The target is the acyl-CoA thioester hydrolase YbgC from Shigella flexneri.

Target sequence: MNTTLFRWPVRVYYEDTDAGGVVYHASYVAFYERARTEMLRHHHFSQQALMAERVAFVVRKMTVEYYAPARLDDMLEIQTEITSMRGTSLVFTQRIVNAENTLLNEAEVLVVCVDPLKMKPRALPKSIVAEFKQ

Starting antibody Fv, numbered sequentially along each chain: VH: EVQLVQSGAEVKKPGASVKVSCKASGYRTEYDRIHWVRQAPGQGLEWIGGIILNNGRAVYRRKFQGRVTMTADTSTSTVYMELSSLRSEDTAVYYCARARFRRHLDVWGQGTLVTVSS VL: DVQVTQSPSSLSASVGDRVTITCRSSQSVDLLFINNTLSWYLHKPGKAPQLLIYEIDERYSGVPDRFSGSGSGTDFTLTISSLQPEDFATYYCMQKLNTRITFGQGTKVEIK

Structure prediction before any mutation:
């Protein structure tokens, strides 16, 4: 397993917050998804190219722990690594820290590789396994 | 390389408190949960609780709720476990151990013997 | 509230023997349900515990290949294919469910 930590910056915009300027709980899910997408892109796996090869990733389960709120105009760092691979699935482990290096949020995300035309599980591409498998 | 180094052995009287330290070093230890596990003489391993170094958030086994307090000092990368109202059955070797993202305990401290005797 | 029970509590064996230790949990393990896993540890007197097997059957780095894990559901097995003198120890299975940890009571392996 390649355990190199991937870091992705996110600025909190008004659209990410509720009326009080605090990030809405569902917005963290979107931040995590952006970071996973950019991690794959960084390793040369674009979503468009994967789709052309009948490969898509869908979230099957996500657990999220909310420690402290993020606020409007915060600069966040979304940290991502792949911590498990089994057959058709990946587990991403992710964290959100603020500019003061305070841990605000963490998640584990179970993702299943599917054929997007059939929406049925398929084996992880060998290229992805080779890139991230220890 | 991740290492956990614990404070030295303690001898305490019943009713006292003990505070054991666990200093973490190495890659990405600040976001991990450090767990405390003890072994009394002739007994198996027993989980006490765990704490995240970065934010001090702790969980405790219900059996120890009210007697145990875990704290963290990010400036020294050290977590502490304090057990109060000590009894003779609290005599044990106390270990800290690291779990990344709520997973297996891959790195262990060397252990701290706490002896409670009159 | 997870209960984890090991069998046997102790055993004696000779160098070269195959040793099997079993673990039963009151809560099923399914690795597709994240935050629910089972692992095995070795503990020698005077030393810290050591991780042997994680995620039921994955050997931790540096662990000899004579150690293997297996099982599913509620029943799990640690196997030592050919016991060596350094394998004298107490062995523990552990289930981690969410933030909480439960150890089995341990199995002491004594070398004749």
């Amino acid at each position: 397993m390649n355990t190199t930590l991937f870091r992705w910056p996110v600025r909190v915009y008004y659209e990410d917050t509720d009326a009080g300027g605090v990030v809405y709980h569902a917005s963290y899910v979107a931040f995590y998804e952006r970071a996973r997408t950019e991690m794959l892109r960084h390793h040369h796996f674009s979503q468009q190219a994967l789709m052309a090869e009948r490969v898509a990733f869908v979230v099957r389960k996500m657990t999220v722990e909310y420690y402290a709120p993020a606020r409007l105009d915060d600069m966040l760092e979304i940290q991502t690594e792949i911590t498990s691979m089994r057959g058709t699935s990946l587990v991403f482990t992710q964290r959100i820290v603020n500019a003061e290096n305070t841990l605000l949020n963490e998640a584990e995300v179970l993702v299943v590789c599917v054929d997007p035309l059939k929406m049925k599980p398929r084996a992880l591409p060998k290229s992805i396994v080779a890139e991230f498998k220890q | 390389e991740v290492q956990l180094v614990q404070s030295g052995a303690e001898v305490k009287k019943p009713g006292a408190s003990v505070k054991v330290s666990c200093k973490a070093s190495g890659y990405r230890t600040e976001y991990d949960r450090i767990h405390w596990v003890r072994q009394a003489p002739g007994q198996g391993l027993e989980w006490i609780g765990g704490i995240i170094l970065n934010n001090g958030r702790a969980v405790y086994r219900r059996k120890f709720q009210g007697r145990v307090t875990m704290t963290a000092d990010t400036s020294t990368s050290t977590v502490y476990m304090e057990l109060s109202s000590l009894r003779s059955e609290d005599t044990a070797v106390y270990y800290c151990a690291r779990a990344r993202f709520r997973r297996h305990l891959d790195v262990w401290g060397q252990g701290t013997l706490v002896t409670v005797s009159s | 509230d997870v209960q984890v029970t090991q069998s046997p509590s102790s055993l004696s064996a000779s160098v070269g023997d195959r040793v099997t230790i079993t673990c039963r949990s009151s809560q099923s393990v399914d690795l597709l349900f994240i935050n629910n896993t089972l692992s095995w540890y070795l503990h020698k007197p005077g030393k810290a515990p050591q991780l042997l097997i994680y995620e039921i059957d994955e050997r931790y780095s540096g662990v000899p290949d004579r150690f293997s894990g297996s099982g599913s559901g509620t029943d799990f097995t640690l196997t030592i294919s050919s016991l060596q003198p350094e394998d004298f120890a107490t062995y523990y299975c552990m289930q981690k469910l969410n933030t909480r940890i439960t150890f089995g009571q341990g199995t002491k392996v004594e070398i004749k």

All structures and binding effects here are computed rather than measured, so they may be mistaken.

Q: Round 1 combines VH Y31L/D32E with VL L32K. In CDR-H1, Tyr31 rests against target Arg95, Val97 and Leu103 and hydrogen-bonds to Asn101, while VH Asp32 pairs with target Arg95. VL Leu32 touches target Leu110. What happens?

A: Predicted affinity is far lower, and the starting design remains the parent. No reliable pose emerges, so contacts cannot show which substitution is responsible.

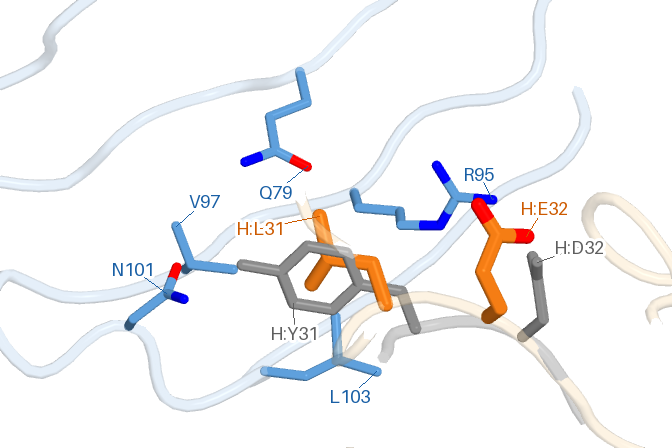
VH Y31L/D32E near target Arg95, Val97 and Leu103, with old side chains gray, new ones orange and target residues blue. Only one of the repeated predictions is pictured each time, with dashes for its possible hydrogen bonds; the text follows the consensus of the predictions, so the two can differ.

Q: Round 2 makes VH Y31F alone, removing the hydroxyl from the tyrosine that bonds to target Asn101. How does it fare?

A: It is predicted to boost binding and becomes the parent. VH Phe31 loses the hydrogen bond but still lies against target Arg95, Val97 and Leu103. VH Ile52 now also meets Leu103, and VH Arg102 and VL Asn35 gain contacts with target Thr63. The largely nonpolar patch under the ring probably has little use for a hydroxyl.

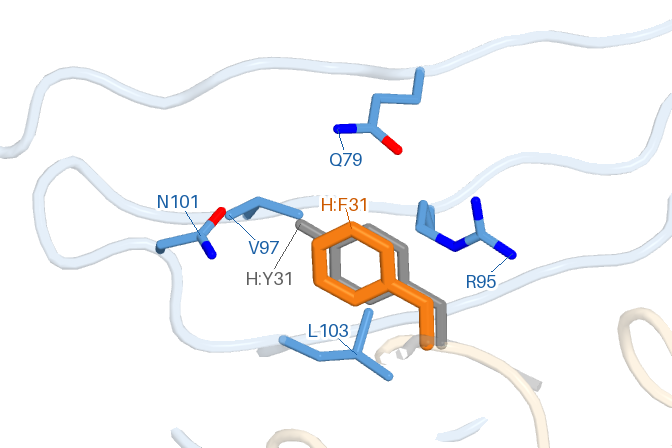
VH Y31F beside target Arg95, Val97, Asn101 and Leu103.

Q: In CDR-L1, VL Asn35 touches target Thr63 and bonds through its backbone to target Glu108. What does N35D do in round 3?

A: Predicted affinity is about the same, and the parent stays. VL Asp35 keeps the Thr63 contact and forms a salt bridge with target Lys61. VH Arg102 and Arg103 lose salt bridges, which may offset the gain.

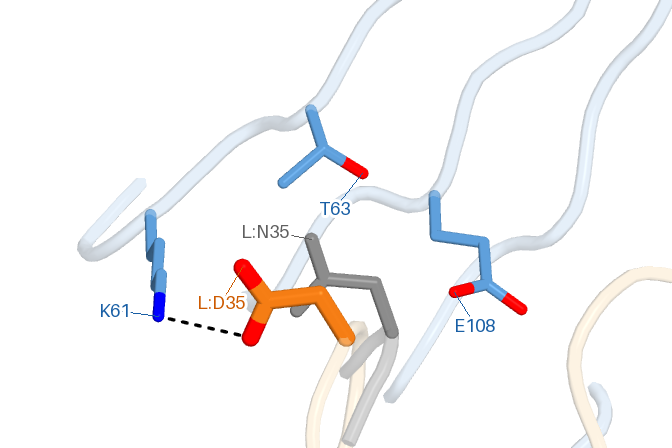
VL N35D with target Lys61, Thr63 and Glu108.

Q: Round 4 tries VL L31D, at a CDR-L1 leucine that only grazes target Arg60. What follows?

A: Modelled binding hardly changes, and the parent is kept. The aspartate merely brushes target Arg86, apparently too peripheral to form a useful charge pair.

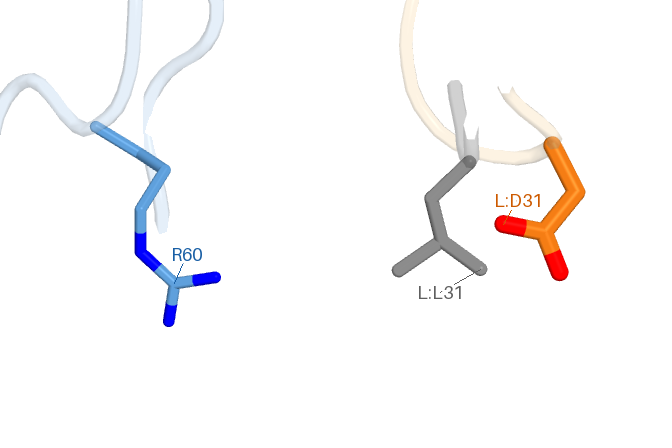
VL L31D near target Arg60.

Q: VH Phe101 in CDR-H3 lies against target Thr93 and Arg95. How does F101H compare in round 5?

A: It is predicted to diminish binding and is dropped. The histidine contacts target Thr83 instead, and VH Arg100 loses its salt bridge to target Glu81. A smaller, more polar ring probably covers this strand surface less well.

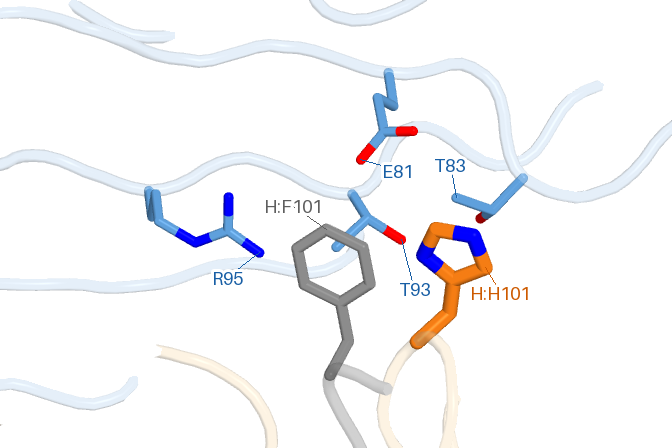
VH F101H among target Glu81, Thr83, Thr93 and Arg95.

Q: Round 6 makes VH R28K in CDR-H1, where the arginine sits close to target Arg7. What is the effect?

A: Predicted affinity holds level, so the parent stands. Lysine is also positive and stays near Arg7, so any repulsion presumably persists.

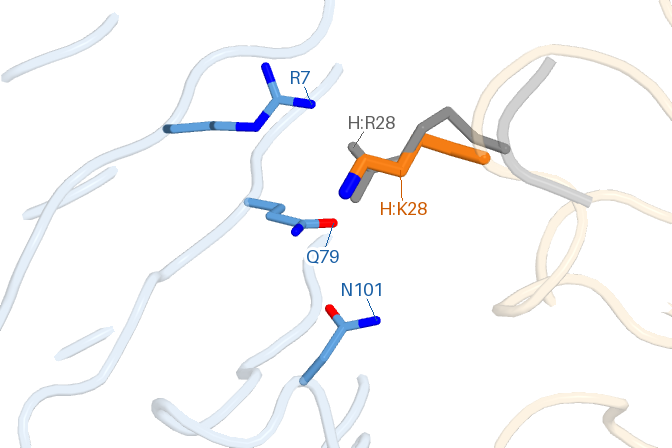
VH R28K near target Arg7, Gln79 and Asn101.

Q: Round 7 joins VH T29V with VL N35D/K96R. VL Asn35 contacts target Thr63 and Glu108, while VH Thr29 in CDR-H1 and VL Lys96 in CDR-L3 have no lasting target contact. What results?

A: Predicted affinity is higher, and all three substitutions enter the parent. VL Asp35 pairs with target Lys61, VL Arg96 grazes target Glu108, and VH Val29 stays out of steady contact. Elsewhere, VH Tyr27, Arg28 and Arg33 gain hydrogen bonds to target Arg7, Gln79 and Tyr67, respectively, while some salt bridges disappear. N35D alone made little difference, and no single substitution can take the credit.

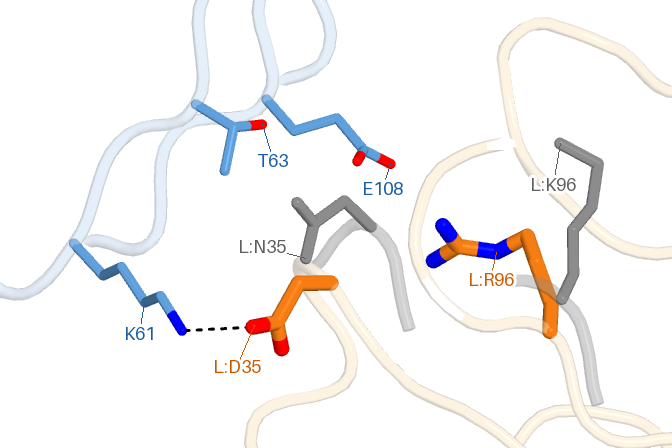
VL N35D/K96R with target Lys61, Thr63 and Glu108.

Q: Round 8 applies VL R96N to the arginine at the edge of target Glu108. Does the prediction move?

A: Expected binding is much the same, and the parent keeps arginine. VL Asn96 has no stable target contact, and the pose shifts, with VH Asp32 gaining a salt bridge to target Arg95. A positive charge at VL position 96 seems dispensable.

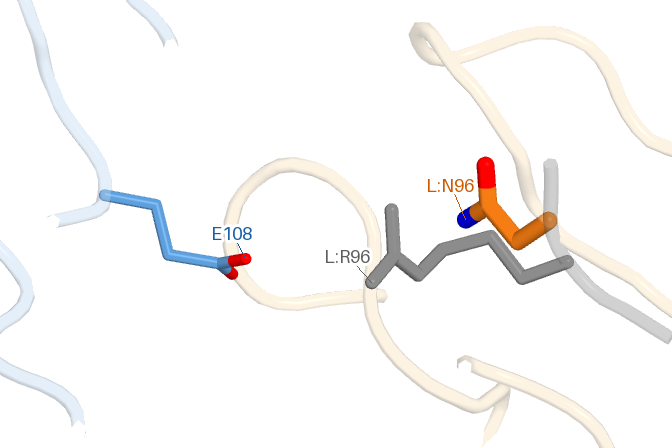
VL R96N near target Glu108.

Q: In CDR-H2, VH Asn54 hydrogen-bonds to the backbone of target Asn101 and Leu103. What comes of N54G in round 9?

A: This substitution is predicted to diminish binding sharply and is discarded. The complex cannot be modelled with confidence. Glycine has no side chain to bond with that target loop and may also loosen CDR-H2, which suggests that the asparagine is an anchor.

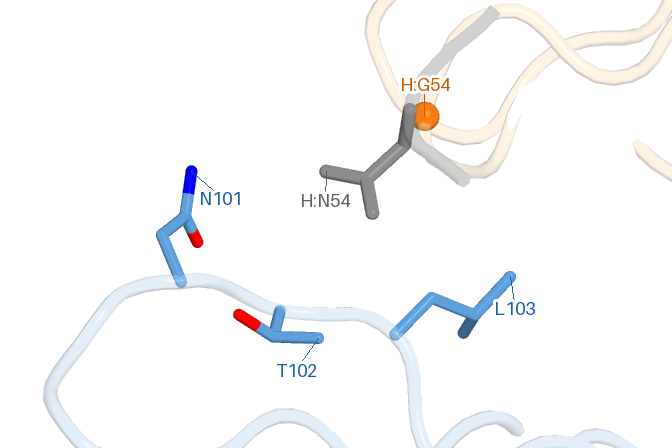
VH N54G beside target Asn101, Thr102 and Leu103.

Q: Round 10 makes VH R33I/R102H/R103Q. VH Arg33 in CDR-H1 bonds to target Tyr67 and Glu106. In CDR-H3, Arg102 engages target Thr63, Glu65 and Glu108, and VH Arg103 bonds to the backbone of target Thr83. How does the variant rank?

A: Its predicted affinity is much lower, with no dependable pose, and the parent is retained. Removing so much positive charge opposite the target's glutamates is a plausible cause, though the individual effects cannot be separated.

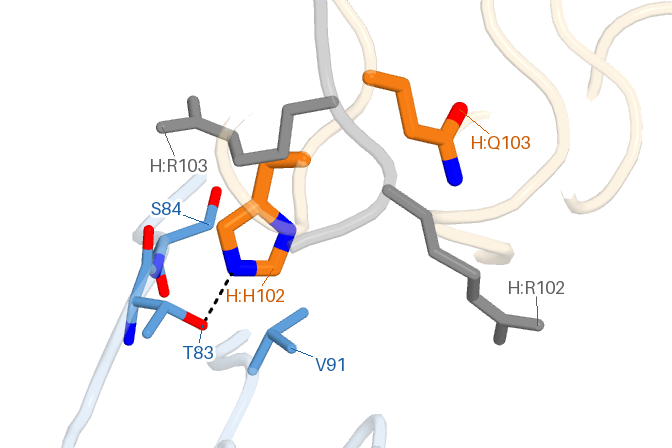
VH R102H/R103Q near target Thr83, Ser84 and Val91, with the parent laid onto the new pose.

Q: Round 11 combines VH N54T/R103Q with VL R96H. VH Asn54 bonds to the target backbone at Asn101 and Leu103, VH Arg103 does so at Thr83, and VL Arg96 skims target Glu108. What is the outcome?

A: Predicted affinity falls steeply, leaving the parent in place and no trustworthy pose to inspect. Given round 9, losing VH Asn54 could be enough, but R103Q may contribute too.

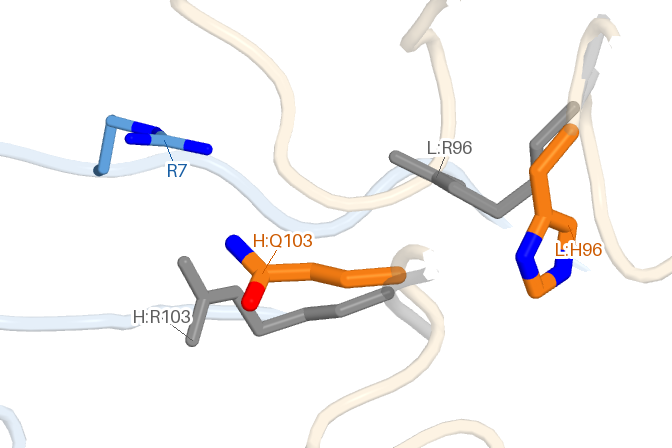
VH R103Q and VL R96H with target Arg7, the parent superimposed on the new pose.

Q: Round 12 tries VH R57M/R102K with VL I34Y. VH Arg57 in CDR-H2 lies against target Tyr67 and bonds to its backbone. VH Arg102 engages target Thr63, Glu65 and Glu108, and VL Ile34 touches target Lys61, Glu108 and Leu110. What happens?

A: The set is predicted to diminish binding and is not kept. VH Met57 still touches Tyr67 but lacks the backbone bond, and VH Lys102 retains a salt bridge to Glu65. VL Tyr34 now meets target Ser84, Arg86, Val91 and Leu110. Either the lost polar bonds or the bulkier ring could be responsible.

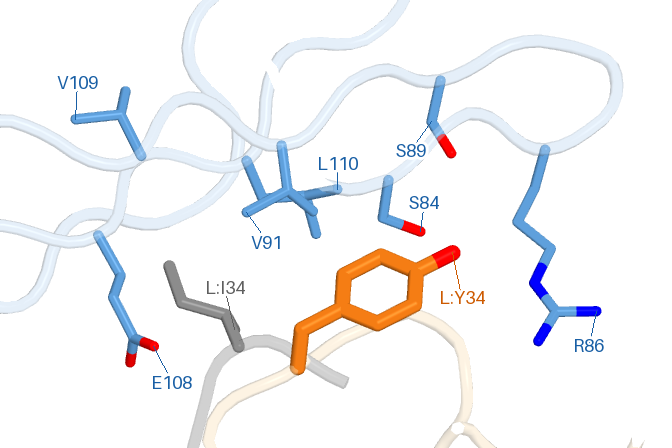
VL I34Y among target Ser84, Arg86, Val91 and Leu110.

Q: Round 13 isolates VH R102K, at the arginine bonded to target Thr63, Glu65 and Glu108. How does it do alone?

A: Predicted affinity is essentially unchanged, as is the parent. Lysine pairs with both glutamates but loses the Thr63 bond, so charge seems to be what matters. This points toward VH R57M, VL I34Y or a combined effect in round 12.

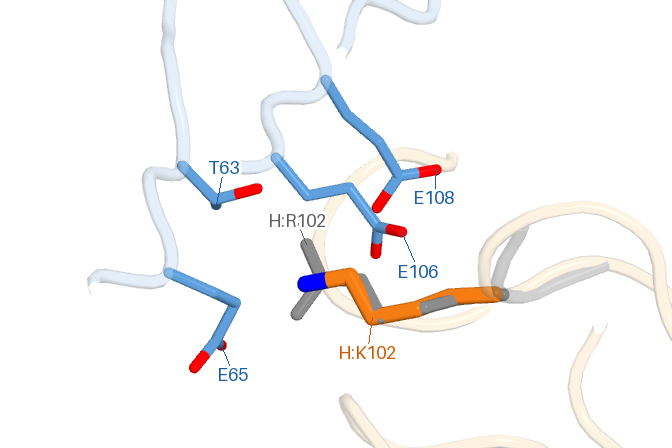
VH R102K with target Thr63, Glu65 and Glu108.

Q: VL Phe33 in CDR-L1 rests on target Arg86. What does F33D bring in round 14?

A: Predicted affinity is higher, making this the new parent. VL Asp33 forms a salt bridge with target Lys61, VL Leu31 takes up contact with Arg86, and VL Asp35 gains a hydrogen bond to target Thr63. The loop likely benefits from adding a charge pair while keeping Arg86 covered.

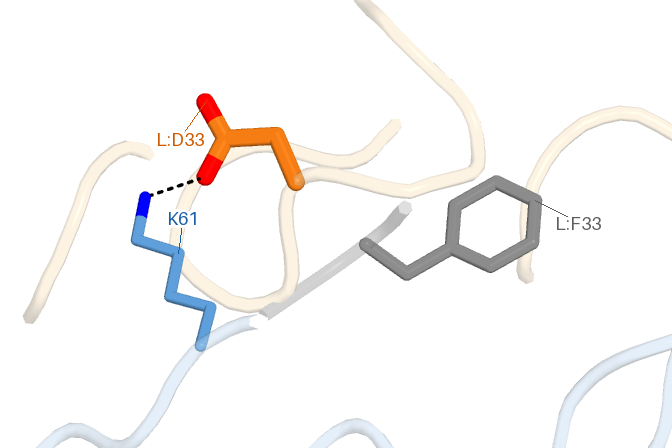
VL F33D and target Lys61, with the parent overlaid on the new pose.

Q: Round 15 makes VL L31Y/D35N/T37S in CDR-L1. VL Leu31 touches target Arg86, VL Asp35 bonds to target Lys61 and Thr63, and VL Thr37 has no persistent target contact. What is the result?

A: Little changes in predicted binding, and the parent carries on. VL Tyr31 still covers Arg86, VL Asn35 keeps the Thr63 bond without the salt bridge, and VL Ser37 remains uninvolved. VL Asp33 may be partner enough for Lys61.

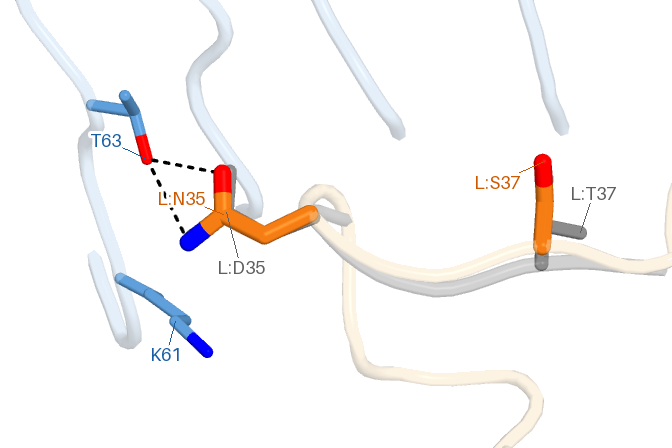
VL D35N/T37S near target Lys61 and Thr63.

Q: In CDR-L2, VL Glu58 lies along target Arg86 and forms a salt bridge with it. What does E58D do in round 16?

A: Predicted affinity stays comparable, and the substitution is not adopted. The shorter aspartate preserves the salt bridge, so either acid appears to serve.

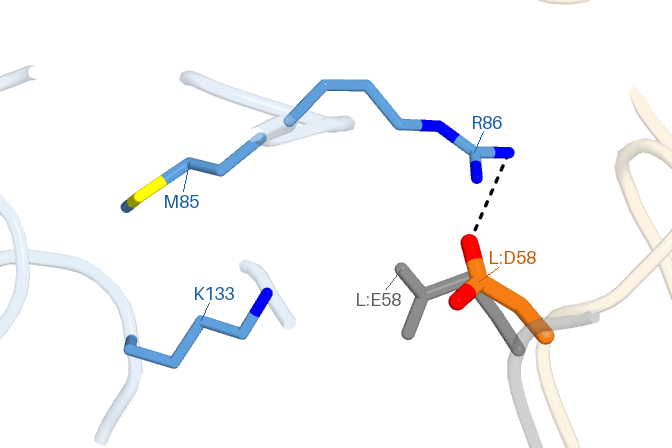
VL E58D beside target Met85, Arg86 and Lys133.

Q: Round 17 pairs VH R28G/R100K with VL E58I. VH Arg28 touches target Leu5 near Arg7, VH Arg100 in CDR-H3 bonds to target Asn2 and Glu81, and VL Glu58 pairs with target Arg86. How does this compare?

A: Computed binding is about equal, so the parent remains. VH Gly28 loses steady contact, VH Lys100 keeps the Glu81 salt bridge, and VL Ile58 touches Arg86 without a charge pair. Less repulsion near Arg7 and a regained bridge from VH Arg103 to target Glu108 may balance the losses.

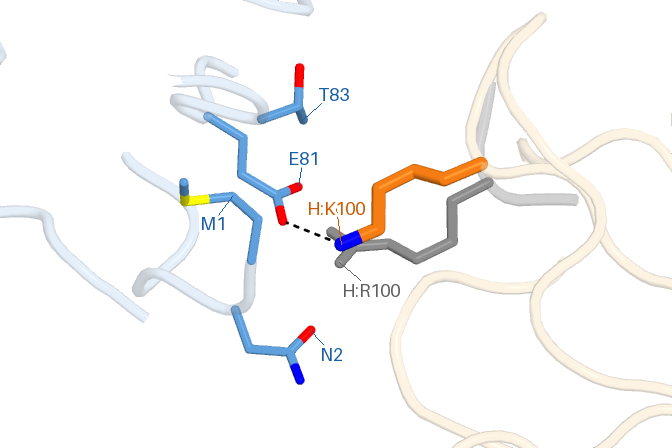
VH R100K near target Asn2, Glu81 and Thr83.

The best design overall comes from round 14 and carries VH T29V/Y31F and VL F33D/N35D/K96R. Its predicted affinity is far higher than that of the starting design, and its interface is modelled with confidence.

Final sequence: VH: EVQLVQSGAEVKKPGASVKVSCKASGYRVEFDRIHWVRQAPGQGLEWIGGIILNNGRAVYRRKFQGRVTMTADTSTSTVYMELSSLRSEDTAVYYCARARFRRHLDVWGQGTLVTVSS VL: DVQVTQSPSSLSASVGDRVTITCRSSQSVDLLDIDNTLSWYLHKPGKAPQLLIYEIDERYSGVPDRFSGSGSGTDFTLTISSLQPEDFATYYCMQRLNTRITFGQGTKVEIK

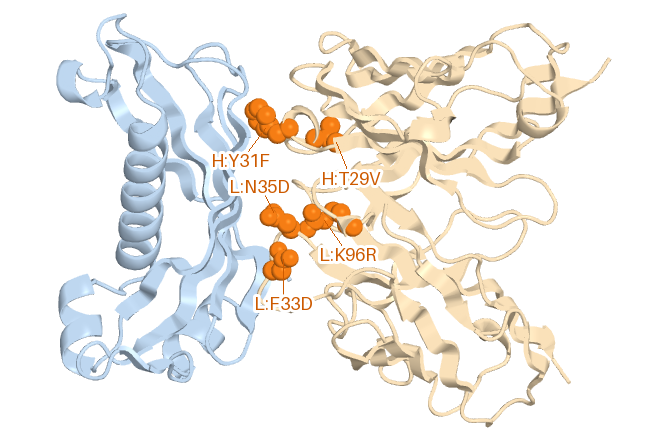
The final complex, with the target pale blue, the binder pale orange and side chains that differ from the start as orange spheres.

Against this target, the predictions favor phenylalanine at VH 31, over target Arg95, Val97 and Leu103, and at VH 101, over target Thr93 and Arg95. They also favor VH Asn54 for bonding to the target backbone at Asn101 and Leu103.

Around these contacts, they favor matched charges. VH Arg33, Arg100 and Arg102 face target Glu106, Glu81 and Glu108, respectively, with lysine tolerated at VH 102 and, in combination, at VH 100. VL Asp33 suits target Lys61, and an acidic CDR-L2 meets target Arg86. VH 28 and VL 31, 35, 58 and 96 appear more permissive.

The predictions disfavor removing the VH Asn54 side chain, placing histidine at VH 101, or replacing VH Arg33, Arg102 and Arg103 together. VH Arg57 and VL Ile34 also look worth keeping, although neither is tested alone.